The target was an SRPBCC family protein from Actinomycetes.

Target sequence: MAVLNVHERVLEAGEQEVGALIDGLAGGPADALWPHGRWPAMRLDPGLELGAVGGHGPVRYAVAAYVPGRWVRFEFTGPRGFHGFHECSVHPAGAGRTLLRHTLAMRPSGPARLSWPLVFRPLHDALLEDALDRAEAVFPGAAPPAPARWGRYVRLLRRVLAR

Starting minibinder sequence: MTLEEALSIDPKKFTEDHFDELMRLTVKDMKATDSDKEIMEILNLVLSWAFKNFPGGSMKELFGLN

Here is the predicted structure of the unmutated complex.
């Protein structure tokens, strides 16, 4: 059983400006993409660079590839059973617009075959949509960011994980 | 079969089809209730069983407890 999960958004900005969001990942307060106010912050040691290790909350990974302003790939190192990667990339979308894409691809094993669909995927989907909402709000002419609209189940899971 | 019956299958004999069925039964039972308490009880039951019987993670990792 293989998982492919994609979240993407066309942003009203050029590739350089959108790519800078990738370069800011794991930058603490300066991270304009990862929604660290509502979700566990992305942290990497020693920072965003090839071979750095870290993650967000219980999800652990290392930087397996990094092309500044264009692409970063994180290979999972935890939880156990997460065999694969997640990544951010930018792509041209014509007319001075840029597609920002987050891709998760893995083959879950053991308990991850249950924990992914029951726990991690719902949280992942909500986190990534929040991240894309933040990215959209960075650029002029965007509609004001809407409040997060988490479903009841996501709100329940967040309450448990806060414990 | 019921969720409880699926959890009674010998873990050593648990196949990929059994995982798919367990997943379906879990979602079915979670959707059959409006109670957050019952939803969490079902989730905890299934995940605790999984981590107890199939090495490859822990409840601490799942909940960020180390």
């Amino acid at each position: 059983m293989a998982v492919l999960n994609v979240h993407e958004r066309v942003l009203e900005a050029g590739e350089q400006e959108v790519g800078a969001l990738i370069d800011g990942l794991a930058g603490g307060p300066a991270d304009a993409l990862w929604p660290h106010g509502r979700w566990p912050a992305m942290r990497l040691d020693p920072g965003l660079e090839l071979g750095a290790v870290g993650g967000h909350g219980p999800v652990r990974y290392a930087v397996a590839a990094y092309v500044p302003g264009r692409w970063v790939r994180f290979e999972f190192t935890g939880p156990r059973g997460f065999h694969g990667f997640h990544e951010c990339s930018v792509h041209p979308a014509g007319a001075g617009r840029t597609l920002l894409r987050h891709t998760l691809a893995m083959r879950p094993s053991g308990p991850a075959r249950l924990s992914w669909p029951l726990v991690f995927r719902p949280l992942h989907d909500a986190l990534l949509e929040d991240a894309l909402d933040r990215a959209e709000a960075v650029f002029p002419g965007a509609a004001p960011p809407a409040p997060a609209r988490w479903g009841r189940y996501v709100r329940l899971l967040r309450r448990v994980l806060a414990r | 079969m019921t969720l409880e019956e699926a959890l009674s299958i010998d873990p050593k004999k648990f196949t990929e089809d059994h995982f798919d069925e367990l997943m379906r039964l879990t979602v079915k039972d979670m959707k059959a209730t409006d109670s957050d308490k019952e939803i969490m009880e079902i989730l905890n039951l299934v995940l605790s069983w999984a981590f107890k019987n199939f090495p490859g993670g822990s409840m601490k990792e799942l909940f960020g407890l180390n």

Every structure and every verdict on binding came from a computed prediction, and none was measured.

## Variant 1

The mutation L62F enlarged a leucine in binder helix 4 that lay against target V119 and F120. The resulting complex was predicted to be looser than that of the starting design, which remained the incumbent, the best design so far. The phenylalanine still touched target F120 but exchanged V119 for S115, suggesting that a flat ring fitted this hydrophobic patch less well than leucine.

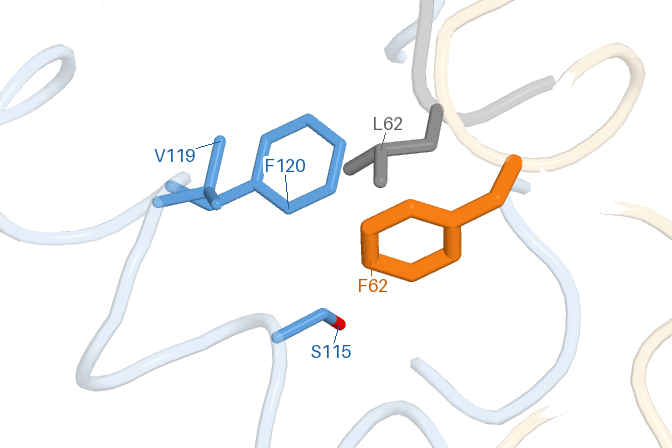
L62F beside target S115, V119 and F120, with the old side chain gray, the new one orange and target residues blue. Each close-up shows one of several predicted models, with close polar atoms joined by dashes; a bond that most other predictions lack is treated as absent in the text.

## Variant 2

F19V, I39R, V46N and L62E came together. On the target, F19 had touched R113 and L114, I39 had touched Y153 and L156, V46 had grazed L114 and L118, and L62 had met V119 and F120. The prediction classed this variant as strongly affinity-reducing, and it was dropped. No reliable bound arrangement emerged. Putting charged or polar groups against hydrophobic surface was plausibly costly, though no single mutation could be blamed.

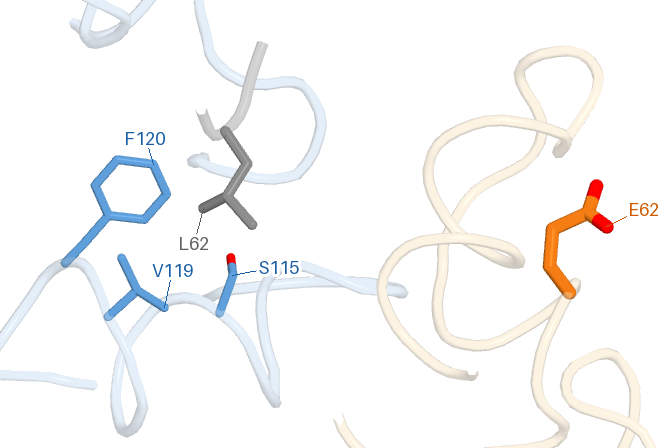
L62E laid onto the incumbent's pose, near target S115, V119 and F120.

## Variant 3

V46F changed only the helix 3 valine that grazed target L114 and L118. Predicted binding after this mutation was sharply reduced, and the incumbent stayed. Again the binder could not be placed with confidence. Valine may have occupied a space too tight for a ring, but there were no dependable contacts to confirm this.

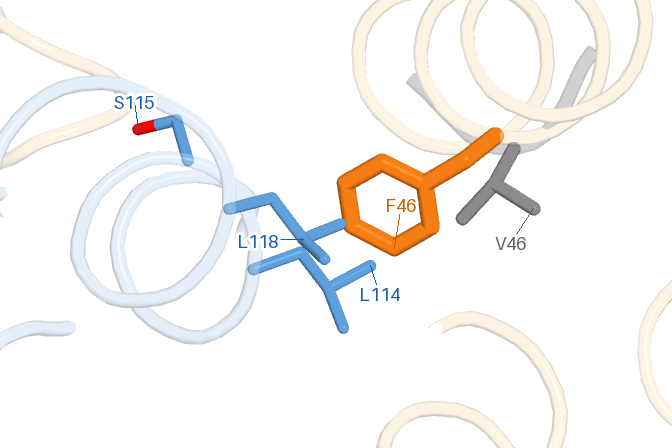
V46F laid onto the incumbent's pose, near target L114, S115 and L118.

## Variant 4

This variant combined E16F, V27Y, F51V and L62V. Binder E16 had formed a salt bridge with target R113, V27 had brushed L118, F51 had rested on P111, and L62 on V119 and F120. With these mutations, predicted binding suffered, and none was kept.

Binder Y27 touched target L118 and hydrogen-bonded to the P117 backbone, but F16 met R113 without a complementary charge. V51 scarcely reached target P111, V62 moved onto that proline, and binder F63 lost target L161. The missing salt bridge and reduced hydrophobic coverage may have outweighed the gains.

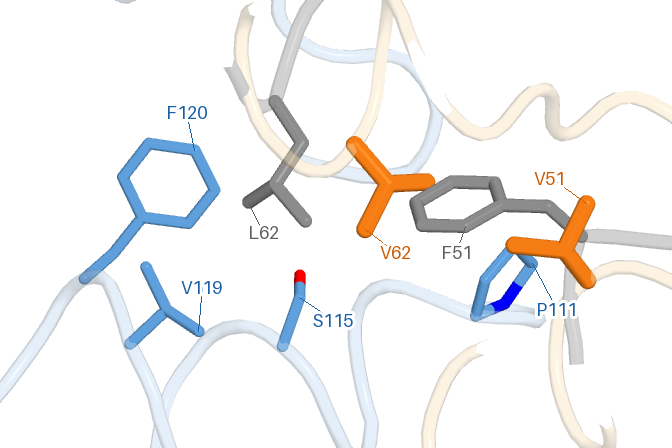
L62V and F51V with target P111, S115, V119 and F120.

## Variant 5

M30F replaced a helix 2 methionine on target Y153, and L47I a helix 3 leucine on target L114 and S115. In the model, this variant seemed to bind far less strongly than the incumbent, and it was discarded.

F30 added target L118, while I47 switched to V119. Despite some gains elsewhere, binder D36 lost its salt bridge to target R159, and binder L43 and A50 lost V119 and P111, respectively. Both mutations preserved hydrophobicity, so altered shape was the likelier problem.

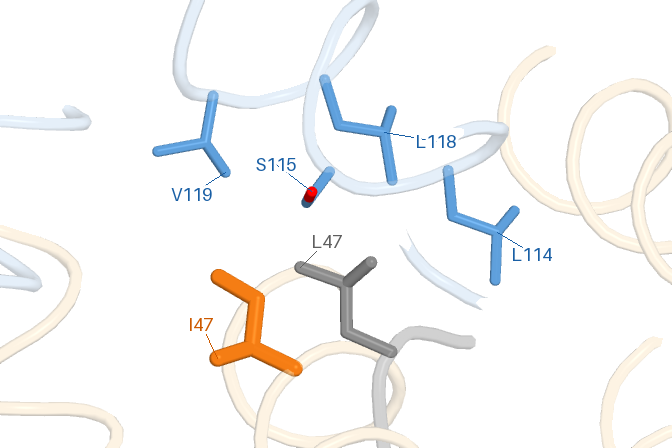
L47I among target L114, S115, L118 and V119.

## Variant 6

M40L and L43F both altered helix 3, where M40 had contacted target L156 and V160, and L43 target L118 and V119. The complex was expected to be much looser than with the incumbent, which stayed. L40 kept only target L156, F43 merely skimmed Y153, and the binder shifted, taking its L22 and L47 off target L114. The ring may have been too bulky for this central position, although it was not tested alone.

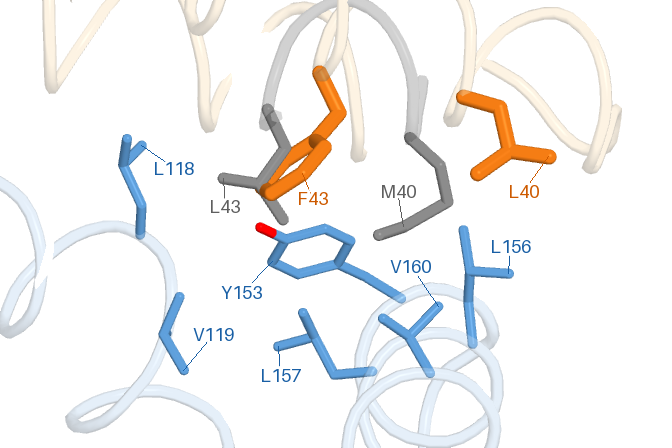
L43F and M40L with target L118, V119, Y153, L156 and V160.

## Variant 7

A50L lengthened a helix 3 alanine that touched target P111. The prediction classed it as strongly affinity-enhancing, and this variant became the incumbent.

The leucine reached target L114 and S115, and the binder settled into a different pose. Binder E16 gained target S109 and a hydrogen bond to the G110 backbone, while F19 traded R113 for G110. Binder D36 lost its bridge to target R159, and I39 lost Y153. Leucine probably filled space that alanine's methyl group had left open, and in doing so reseated the interface.

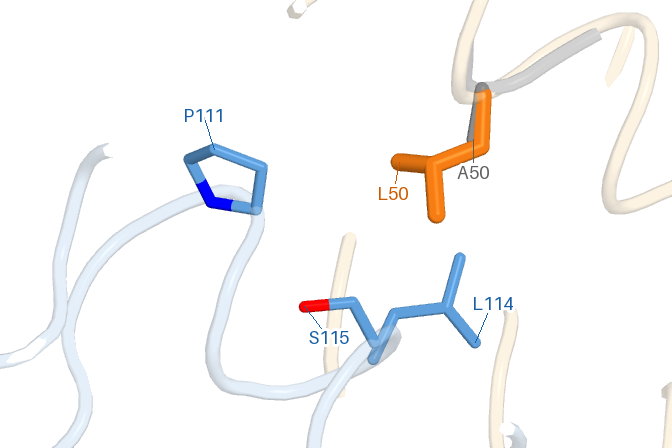
A50L with target P111, L114 and S115, the old binder laid onto the new pose.

## Variant 8

F63Y added a hydroxyl to a helix 4 ring that now sat among target P58, V119, F120, L123 and L161. Predicted binding afterward was essentially unchanged, so F63 was retained. The tyrosine touched target L123, R158 and L161 and hydrogen-bonded to the backbone of L157 and R158. Those bonds may only have repaid the loss of hydrophobic contact with P58, V119 and F120.

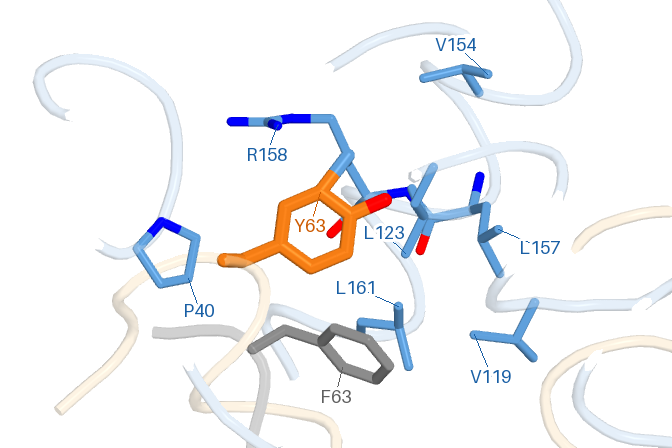
F63Y near target V119, L123, L157, R158 and L161.

## Variant 9

M40E put a charge where methionine lay along target L156, R159 and V160, and F54Y modified a helix 3 ring on target P111. Modelled binding was largely unaffected, and neither mutation was adopted. E40 kept the methionine's neighbors and formed salt bridges with target R159 and R163, while Y54 added target R80. Exposed salt bridges often barely repay the cost of shedding water, which may explain the tie.

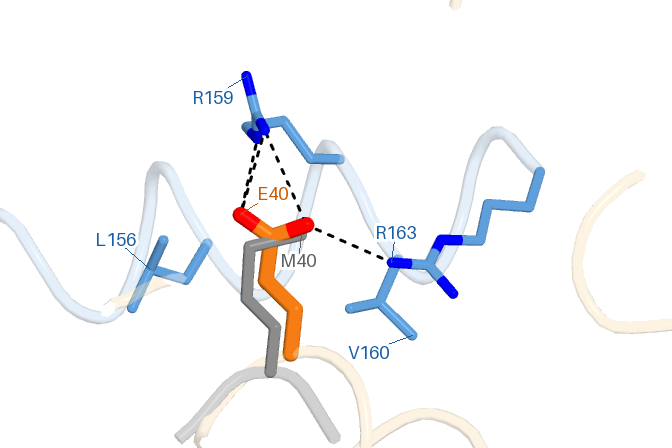
M40E with target L156, R159, V160 and R163.

## Variant 10

P55Y replaced a helix 3 proline with no lasting target contact, and L65F a loop leucine against target R158 and L161. This variant appeared, by prediction, to bind more strongly than the incumbent and took its place.

Y55 nestled against target P79, R80, P111 and S115, hydrogen-bonding to S115 and the R80 backbone. F65 kept the leucine's partners and added target W39, P40 and A162. Both rings seemed to extend the interface over the target's loops, so the credit could not be divided.

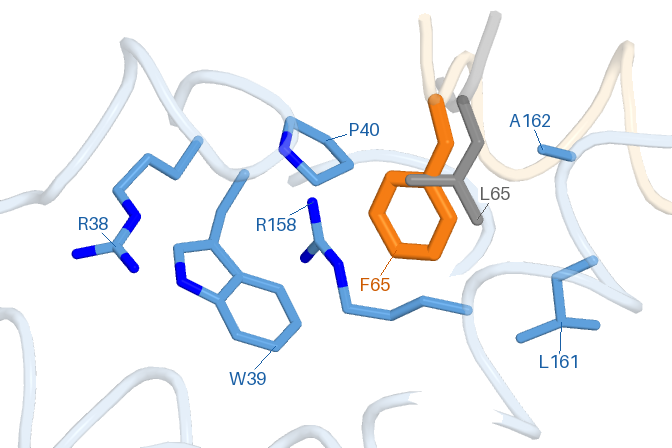
L65F with target W39, P40, R158, L161 and A162.

## Variant 11

F19H changed a helix 2 ring on target G110 and P111, while Y55I removed the tyrosine bonded to target R80 and S115. The predicted complex was about as tight as with the incumbent, which was kept. H19 held the same partners, and I55 lay on target P79 and F120 without the hydrogen bonds. Those bonds therefore looked dispensable, perhaps because hydrophobic contact could substitute.

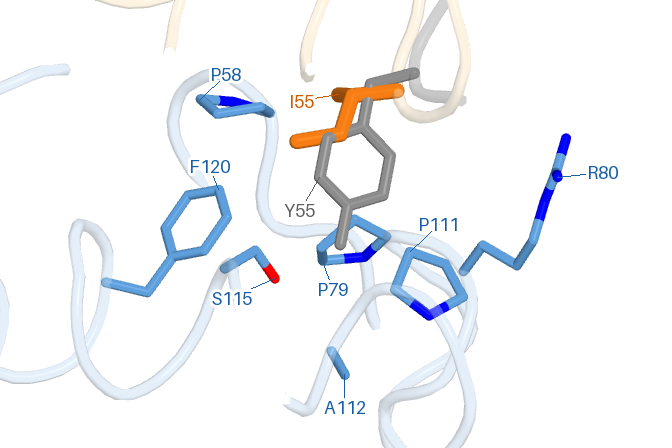
Y55I near target P79, R80, P111, S115 and F120.

## Variant 12

M30L and M40E replaced the methionines on target Y153 and on target L156, R159 and V160, respectively. The computed classification was affinity-neutral, and the incumbent stayed. L30 only brushed target L118 and Y153, while E40 again bridged to R159 and R163. Either the M30 contact mattered little, or a small loss and a small gain cancelled.

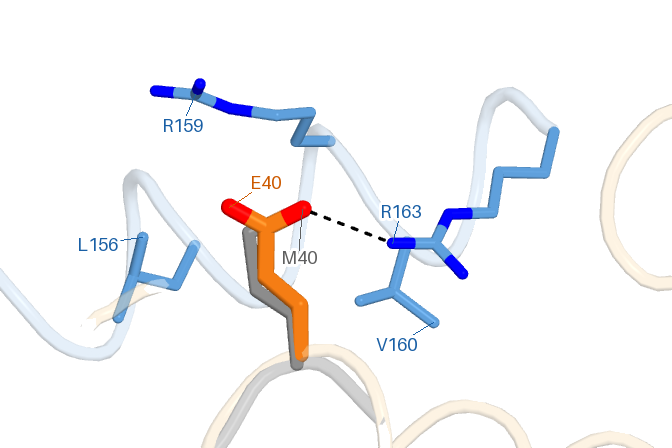
M40E beside target L156, R159, V160 and R163.

## Variant 13

E16D shortened a helix 2 glutamate that touched target S109, hydrogen-bonded to the G110 backbone and formed a salt bridge with R113. Binding after this mutation was predicted to be about the same, so E16 remained. Aspartate kept the hydrogen bond and still touched R113, but lost S109 and the salt bridge. In this pose, that charge pair apparently contributed little.

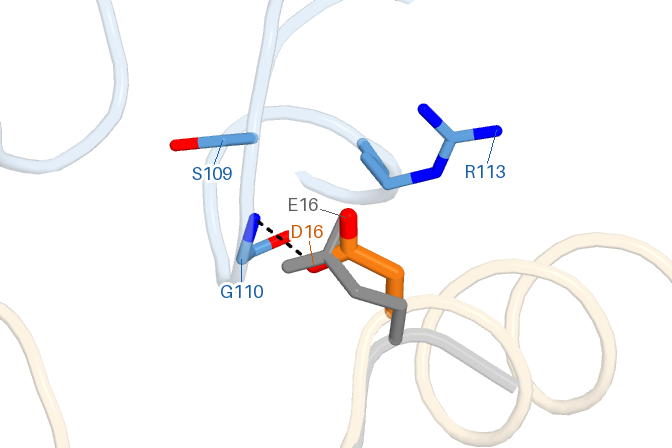
E16D with target S109, G110 and R113.

## Variant 14

Y55P restored proline where tyrosine had met target P79, R80, P111 and S115, and M59E replaced a helix 4 methionine on target L161. Here predicted binding suffered, and the variant was set aside.

P55 made only a backbone hydrogen bond to target R80, and E59 found no consistent partner. Nearby contacts rearranged, with binder F63 losing target P58 and F120. Reduced nonpolar coverage was a plausible cause, and either mutation could have been responsible.

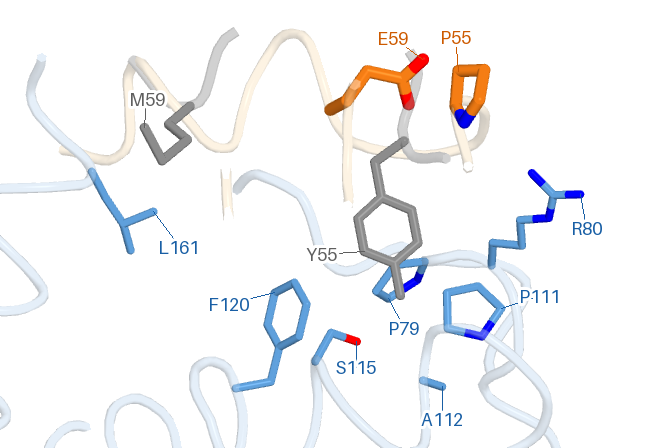
Y55P and M59E with target P79, R80, P111, S115 and L161.

## Variant 15

M40E now came alone, replacing the methionine along target L156, R159 and V160. In the model, the variant seemed to bind about as strongly as the incumbent and did not displace it. E40 bridged to target R159 and R163, and binder E41 also paired with R163. Even in isolation, then, this charge pairing offered no evident net advantage over methionine.

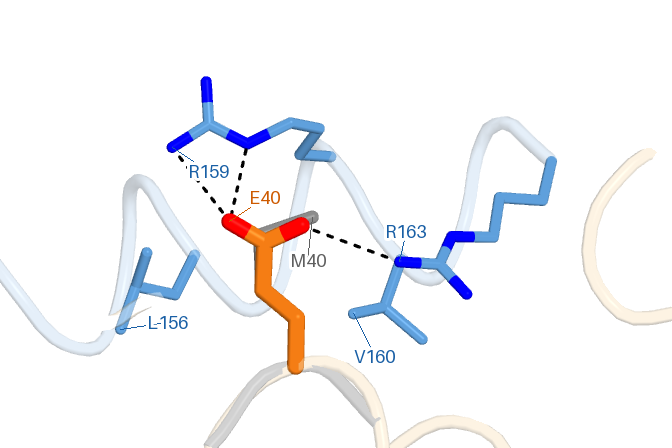
M40E facing target L156, R159, V160 and R163.

## Variant 16

M23G removed a helix 2 side chain that covered target L114, P117 and L118, and M40E again replaced the methionine by target L156, R159 and V160. The complex was predicted to be about as tight as with the incumbent, which stayed. G23 hardly reached target L114, and E40 made its usual salt bridges. The contacts did not explain why glycine, which also tends to destabilize helices, was tolerated.

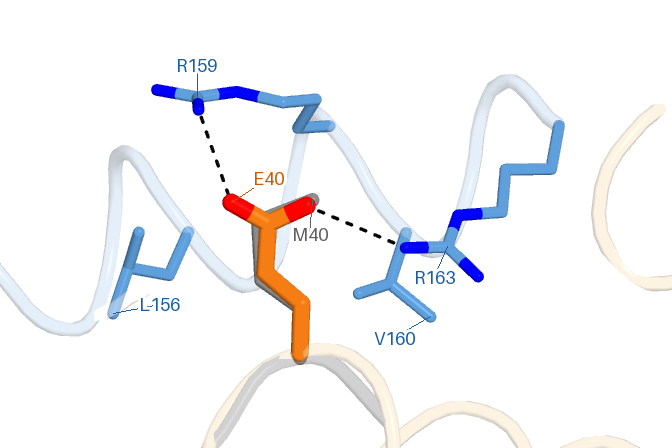
M40E alongside target L156, R159, V160 and R163.

## Variant 17

E16D, M23Y, M40E and G57S were combined. On the target, E16 had engaged S109, G110 and R113, M23 had covered L114, P117 and L118, and M40 had lain along L156, R159 and V160. Binder loop residue G57 had no stable partner. With this set, predicted binding improved, and the variant became the incumbent.

Y23 covered the same target residues as methionine, D16 and E40 behaved as before, and S57 made no persistent contact. Since E16D and M40E had each been neutral alone, the broader ring at 23 or a less flexible loop at 57 might have helped, but a joint effect was also possible.

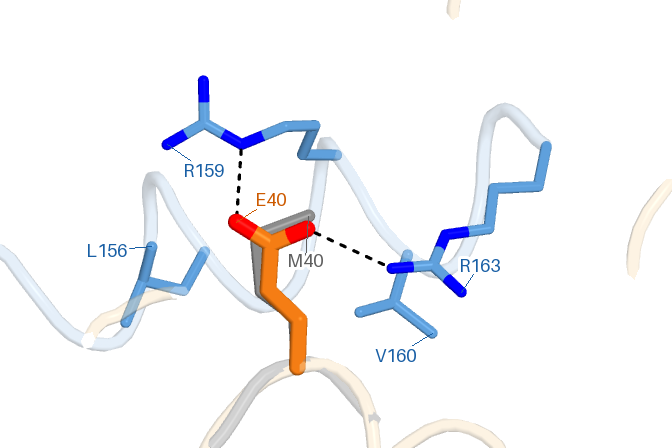
M40E against target L156, R159, V160 and R163.

## The resulting design

Variant 17 was the best overall, carrying E16D, M23Y, M40E, A50L, P55Y, G57S and L65F. Its interface was modelled with confidence, and it was predicted to bind far better than the starting design.

Final sequence: MTLEEALSIDPKKFTDDHFDELYRLTVKDMKATDSDKEIEEILNLVLSWLFKNFYGSSMKELFGFN

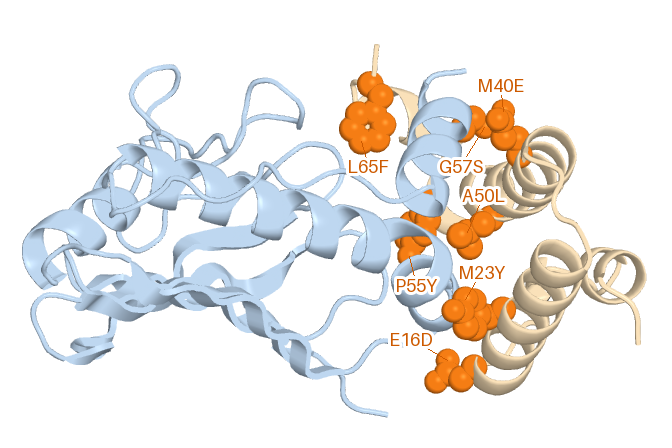
The whole final complex, with the target pale blue, the binder pale orange and side chains that differ from the start as orange spheres.

## What the predictions favored

The predictions favored a well-fitted hydrophobic face against the target's helical stretches P111 to L123 and Y153 to L161. Binder leucines at 43, 47 and 50 formed its center, and A50L was the only mutation to give a gain alone. Around them, binder F19, Y23 and F63 supplied aromatic contact. Y55 and F65 were favored as a pair that reached the target's loops, although isoleucine at 55 was tolerated alongside F19H.

Acidic binder residues at 16, 20, 36, 40 and 41 complemented target R113, R152, R159 and R163, but gaining salt bridges at 40 or losing one at 16 changed little alone. The predictions disfavored phenylalanine at binder positions 46 and 62 in the starting pose. They also went against combinations that reshaped L43 or L47, or that put charges at the binder's hydrophobic contact positions 39, 59 and 62.